Designing a minibinder against dTDP-4-dehydrorhamnose 3,5-epimerase

A proline sits in the middle of our site, at the start of a short helical turn, with a histidine nearby and acidic residues on either side. The target is a bacterial dTDP-4-dehydrorhamnose 3,5-epimerase, and a 66-residue minibinder meets it with its second and third helices. All the complexes here are modeled, and the binding outcomes are predictions drawn from them rather than measurements.

Here is the target: MKESVKIEGVIIQPLKQMADKRGSVLHMIKNDSNLFKQFGEIYFSEIHSGLVKAWKQHKKQSQNLAVPLGAIRLVIYDKRPNSNTHGRISEYILGRPEDYRLVHIPPMLWYGYQGIGDQTSLIANCTDLSHDPEEIESLSDDTRQIPYQWKT

And here is the starting binder: QETLPEEDLGNPDAVERFLEELARQSEKGERFLAKFRRLRRESGGNLDVLTDFAIDVNIYLYSQQQ

Structure prediction before any mutation:
């Protein structure tokens, strides 16, 4: 996969897949990883093929995303006024076997994702803070405030 | 603390009534209600935005049951 446009603070790490004839053990994150600050919460999201869940911005919480099943197009938009990457949009394909990666998303970035391929995708998220709706901002996936159009 | 029933997550009127009850119980509930009403107004009633907020509230409330 060609490298996406850099966004300040976004970190991409390849993840290990350990396969045998019965299946795979898929690594995600350990407490001694340099991306692990503290444990907040882990949860899974599903997204059906072609559908979009966007846009969210977390003011305090970081996301650590991996896609163990299916595939998604993850999109990140940097509107932070003092960022070296202000105004950038970056796309990442996440899925297996070729794109099994951890994506770290720091606070204050807008992000969303779209299911791709022909099956439902499973997305794991290991955060550094418990869920708090007060620190989350939302915009519709067709908002004009974000200069991106989702692919059909 | 009760959570929203799954069948109500996509019903903005049911979500708002639930949040009105939470608002009677705490300042956090008041802020959730105010935020839901703002999102409802600003999104033009967009069901995806409002359903996502309802899901986020349920995730928060589930964590408080520990």
């Amino acid at each position: 996969m060609k490298e996406s446009v850099k966004i300040e603070g976004v970190i991409i790490q390849p993840l290990k897949q350990m396969a045998d004839k019965r299946g795979s053990v898929l690594h995600m994150i350990k407490n001694d990883s340099n991306l692990f600050k503290q444990f907040g919460e882990i949860y899974f999201s599903e997204i059906h093929s072609g559908l979009v869940k966007a846009w969210k911005q977390h003011k305090k919480q970081s996301q650590n995303l991996a896609v163990p099943l299916g595939a998604i197009r993850l999109v990140i938009y940097d509107k932070r006024p003092n960022s070296n990457t202000h105004g950038r949009i970056s796309e990442y394909i996440l899925g297996r076997p070729e794109d099994y990666r951890l994506v770290h998303i720091p606070p204050m970035l807008w992000y969303g994702y779209q299911g791709i391929g022909d099956q439902t995708s499973l997305i794991a998220n290991c955060t550094d803070l418990s869920h708090d709706p007060e620190e989350i901002e939302s915009l519709s996936d067709d908002t004009r405030q974000i200069p991106y159009q989702w692919k059909t | 603390q009760e959570t929203l029933p799954e069948e109500d997550l996509g019903n903005p009127d049911a979500v708002e009534r639930f949040l009105e009850e939470l608002a009677r119980q705490s300042e956090k509930g008041e802020r959730f209600l105010a935020k839901f009403r703002r999102l409802r107004r600003e999104s033009g009633g967009n069901l995806d935005v409002l359903t996502d907020f309802a899901i986020d509230v349920n995730i928060y409330l589930y964590s408080q049951q520990q």

Every edit is on the binder. Residues numbered above 100 belong to the target, as do E41, Y43 and K56. Each mutant is built on the best design so far, the template, and compared with it.

We begin with D56V, on helix 3. The binder's aspartate forms a salt bridge with target K56, hydrogen-bonds to H131 and rests against H131 and P133. Predicted affinity falls sharply relative to the template, and the mutant cannot be placed reliably. Valine can make neither polar bond, which probably explains the loss.

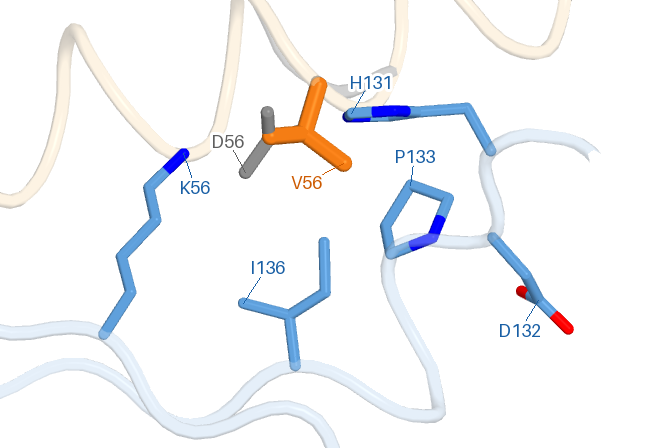
D56V laid onto the template's pose, with the old side chain gray, the new one orange, and target residues including K56, H131 and P133 blue. These views use one predicted model apiece and draw its polar contacts as dashes; some don't hold up in repeat predictions, and the text doesn't count them.

Now take K28A/R38A, on helix 2. K28 pairs with D132 and E134, and R38 with E137. Judged against the template, the mutant has diminished predicted binding. Neither alanine keeps a steady contact, which suggests that positive charge is useful along this acidic stretch, though we cannot apportion the loss.

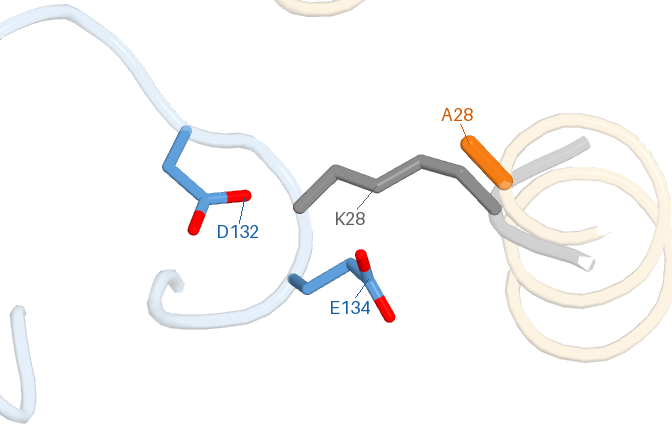
K28A beside target D132 and E134.

L39F changes a helix 2 leucine that only grazes S138. The prediction is a probable improvement, and this mutant becomes the template. The phenylalanine lies against both E137 and S138, so its larger, flat side chain seems to cover surface that leucine hardly reaches.

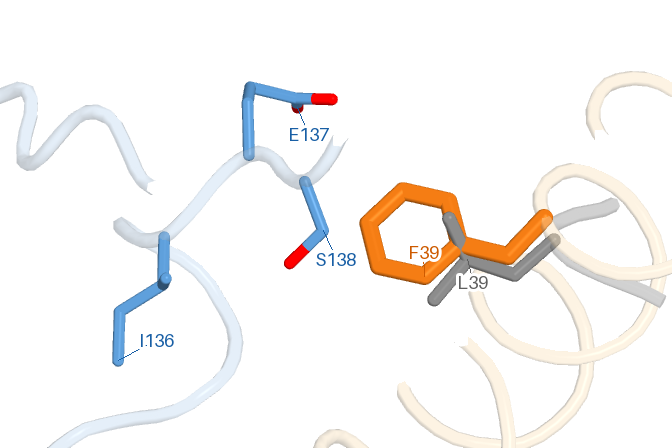
L39F with target I136, E137 and S138.

Next is K35E. This helix 2 lysine hydrogen-bonds to the backbone of P133, E134 and I136, leans on E134 and forms a salt bridge with E137. Per the model, the edit severely impairs recognition of the target, and no dependable complex emerges. Glutamate cannot donate hydrogen bonds to backbone carbonyls, and its acidic neighbors would likely repel it.

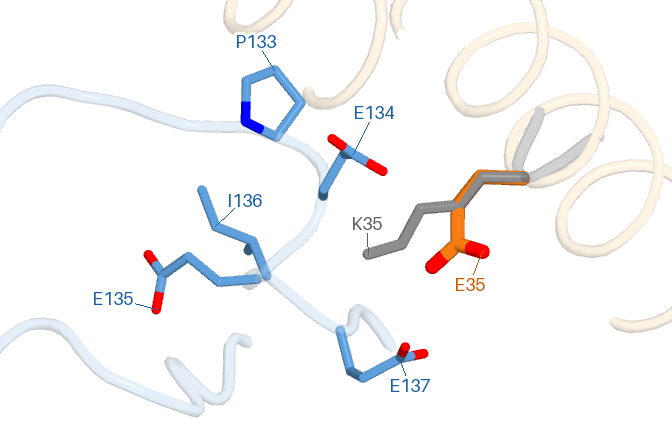
K35E laid onto the template's pose, beside target P133 through E137.

K28Y/K35Y replaces that same lysine along with the one bridging D132 and E134. The predicted binding call is a large loss, with the binder's position left uncertain. Tyrosine can donate a hydrogen bond, but it is bulky and neutral, so the missing salt bridges are a plausible cause.

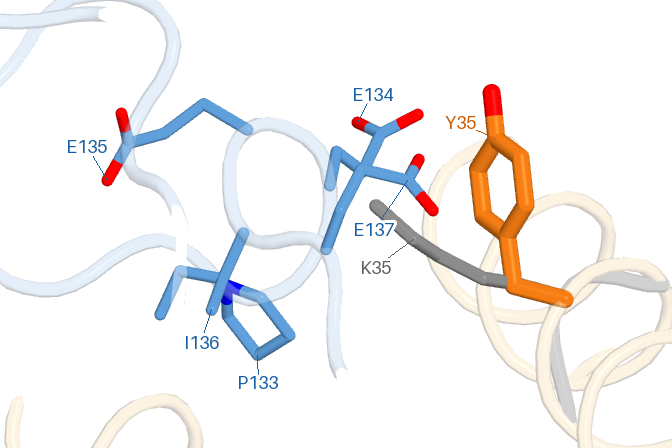
K35Y overlaid on the template's pose, with target P133 through E137.

In K28M/F39Y, the old lysine pairs with D132 and E134, and the old ring covers E137 and S138. The computed outcome for engagement of the target is a large loss. There is no trustworthy pose to inspect. Methionine removes a charge and tyrosine adds a hydroxyl that needs room and a partner, so either could be responsible.

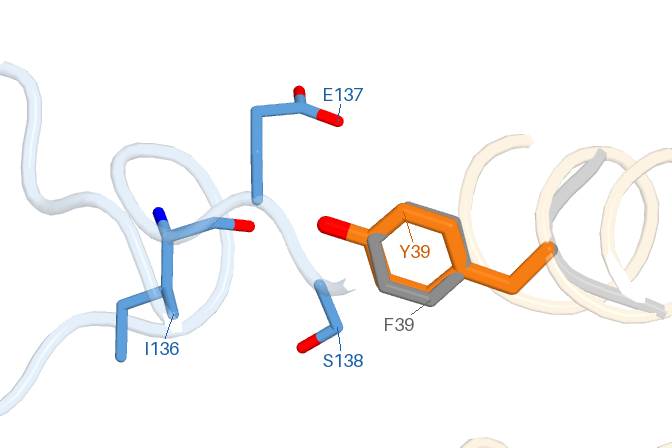
F39Y overlaid on the template's pose, near target I136, E137 and S138.

K35I/I59D edits both helices, at the backbone-binding lysine and at an isoleucine resting on H131. Predicted affinity drops far below the template's, and the model finds no convincing placement. Isoleucine offers none of the lysine's polar bonds, while aspartate puts a negative charge where a nonpolar contact was. Both may contribute.

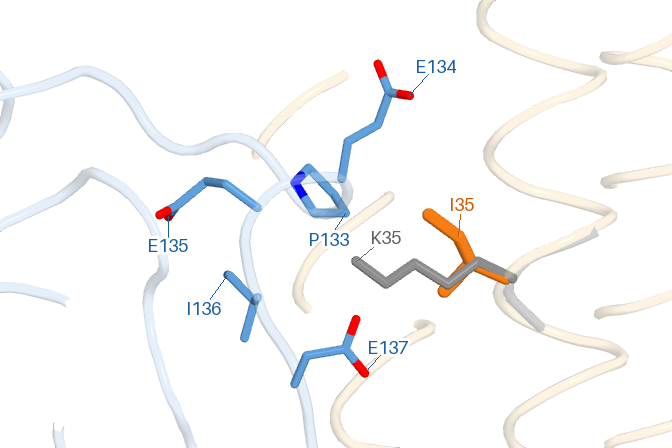
K35I laid onto the template's pose, facing target P133 through E137.

Consider N46D/I59M. N46, in the loop between the two helices, just brushes S140, and I59 again starts on H131. Judged against the template, the pair confers improved binding in the model, and we carry both edits forward alongside F39. D46 hydrogen-bonds to S140, despite lying near the like charge of D142. M59 keeps H131 and also reaches target Y43, as suits a longer, flexible side chain. The gain could come from either edit or both.

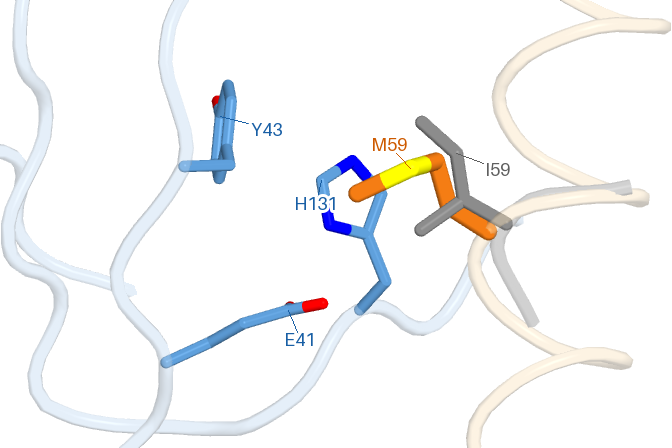
I59M with target E41, Y43 and H131.

F39T/D46Y exchanges the ring on E137 and S138 and the aspartate bonded to S140. The prediction is a probable impairment, and a large one. Y46 settles against S140 and hydrogen-bonds to D141, but T39 makes no lasting contact. Elsewhere, binder D52 comes off target K56, and binder F53 off P133. The new loop contacts apparently cannot make up for the lost packing.

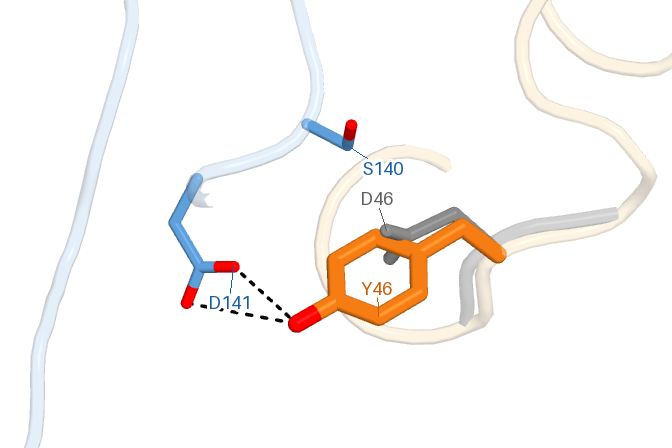
D46Y beside target S140 and D141.

Y60F removes the hydroxyl from a helix 3 ring that lies against P133. Per the model, this probably leaves recognition of the target intact, and the template keeps its tyrosine. Phenylalanine touches the proline too, so the hydroxyl seems to add little.

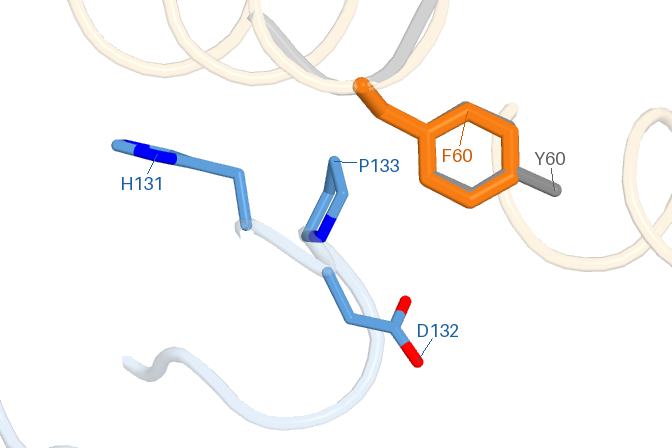
Y60F with target H131, D132 and P133.

D46L/Y60V puts aliphatic side chains in place of the aspartate on S140 and the ring on P133. The modeled binding call is a heavy loss. L46 touches S140 without the hydrogen bond, and V60 touches H131 and P133. Over on helix 2, K28 loses its bridge to D132, and both K28 and K35 stop resting on E134. Perhaps the binder shifts to accommodate the edits, at the expense of that helix.

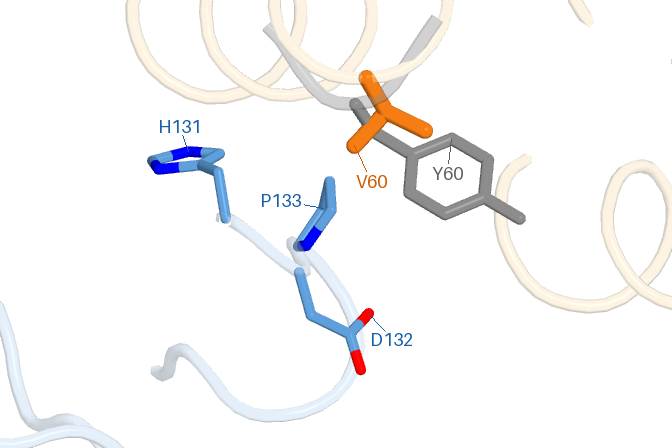
Y60V near target H131, D132 and P133.

With K28I/K35F, we revisit the lysine that bridges D132 and E134 and the lysine that holds the target backbone and E137. The predicted outcome for engagement is a loss. I28 scarcely reaches E134, F35 lies against it, and binder F53 and V57 both leave P133. Nonpolar contact appears to be an incomplete substitute for the lysines' polar bonds. The contacts do not explain why this loss is milder than with the other K35 mutants.

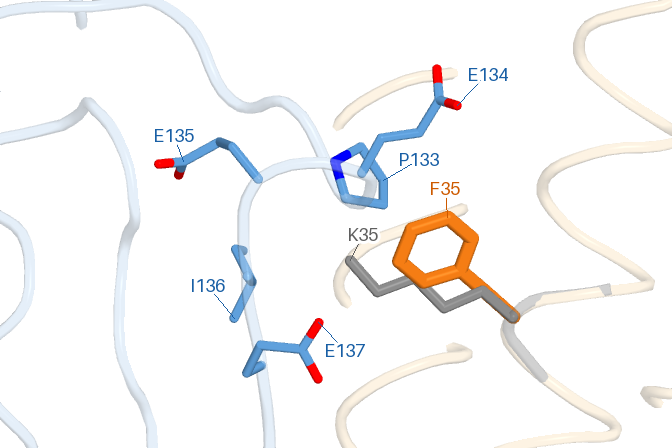
K35F beside target P133 through E137.

F53N/D56E alters two binder residues that touch P133, the aspartate also bonding to target K56 and H131. Computed affinity decreases greatly relative to the template. Yet E56 keeps those partners, adding a backbone hydrogen bond with H131 and contact with I136, and binder D52 gains a salt bridge to target K56. N53 has no steady contact. Losing the ring on the proline may outweigh these additions, or the longer acid may fit with strain. Notice that new contacts alone do not guarantee a better prediction.

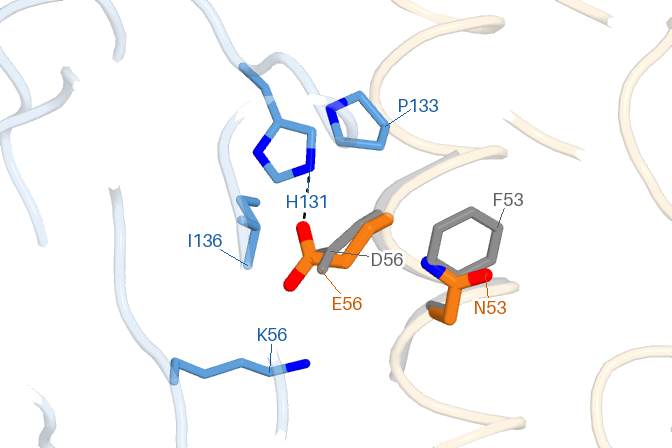
D56E and F53N with target K56, H131, P133 and I136.

D56F puts an aromatic ring in place of that aspartate, which sits by P133 and bonds to target K56 and H131. Against the template, predicted binding is greatly diminished, and no reliable pose is found. Since valine fares similarly, this position probably needs its polar bonds more than a nonpolar surface of either size.

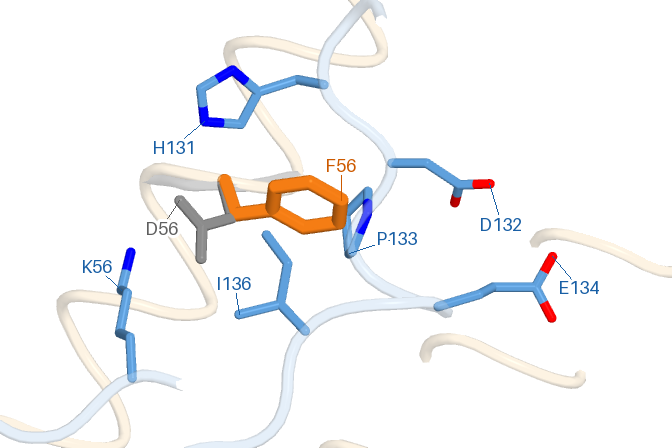
D56F laid onto the template's pose, among target K56, H131, P133 and I136.

In R31K/M59A, the helix 2 arginine lies along E134 in a salt bridge, and the methionine spans target Y43 and H131. The model indicates a probable impairment of large size. K31 keeps the arginine's contacts, whereas A59 loses Y43 and only skims H131. That points toward the shortened side chain at 59, although neither edit is tested alone.

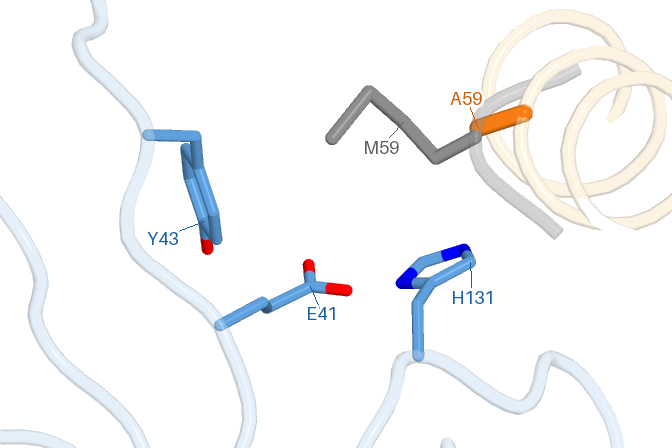
M59A with target E41, Y43 and H131.

F39M/Y60I replaces two rings, one on E137 and S138 and the other on P133. Per the model, the pair strongly impairs recognition. M39 barely reaches S138, I60 touches H131 and P133, and binder K28 loses its hold on both D132 and E134. As in the mutant carrying Y60V, helix 2 loosens, so the rings may help set how the binder sits.

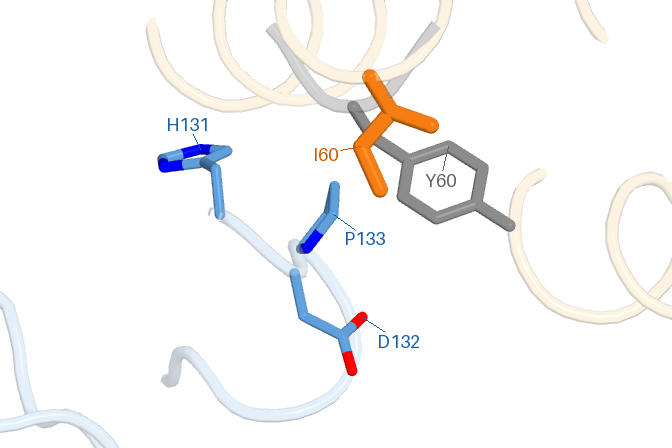
Y60I beside target H131, D132 and P133.

The best design overall is therefore L39F/N46D/I59M, which has a confidently modeled interface and is predicted to bind better than the start.

Here is its sequence: QETLPEEDLGNPDAVERFLEELARQSEKGERFLAKFRRFRRESGGDLDVLTDFAIDVNMYLYSQQQ

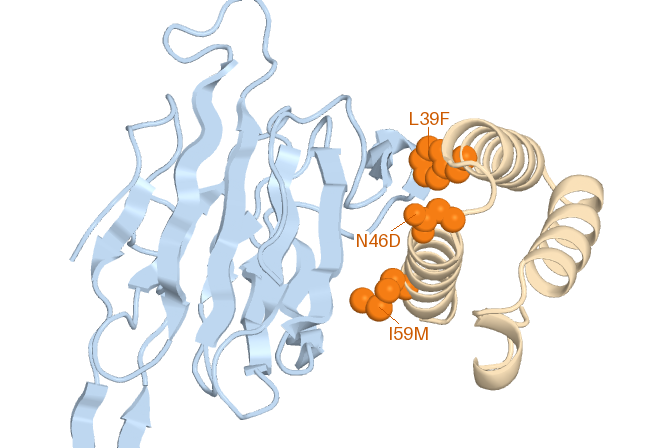
The whole final complex, with the target pale blue, the binder pale orange, and the side chains changed by L39F/N46D/I59M as orange spheres.

So what does this target want? Along binder helix 2, the predictions favor positive side chains facing D132, E134 and E137: K28, R31, R38 and especially K35, which also bonds to the target backbone. Around P133 they favor a nonpolar cradle, supplied by binder F32, F53, V57 and a ring at 60, either tyrosine or phenylalanine. F32 and V57 are never edited, so their roles rest on modeled contacts alone. Beside that cradle, binder position 56 does best as an aspartate joining target K56 and H131.

At the edges, the predictions favor phenylalanine at binder position 39 and, as a pair, a hydrogen-bonding aspartate at 46 with a long methionine at 59. They argue against reversing the charge at 35, neutralizing the basic face of helix 2 or making 56 nonpolar. With less certainty, because those edits come in pairs, they also argue against trimming 59 or giving up the rings at 39, 53 and 60.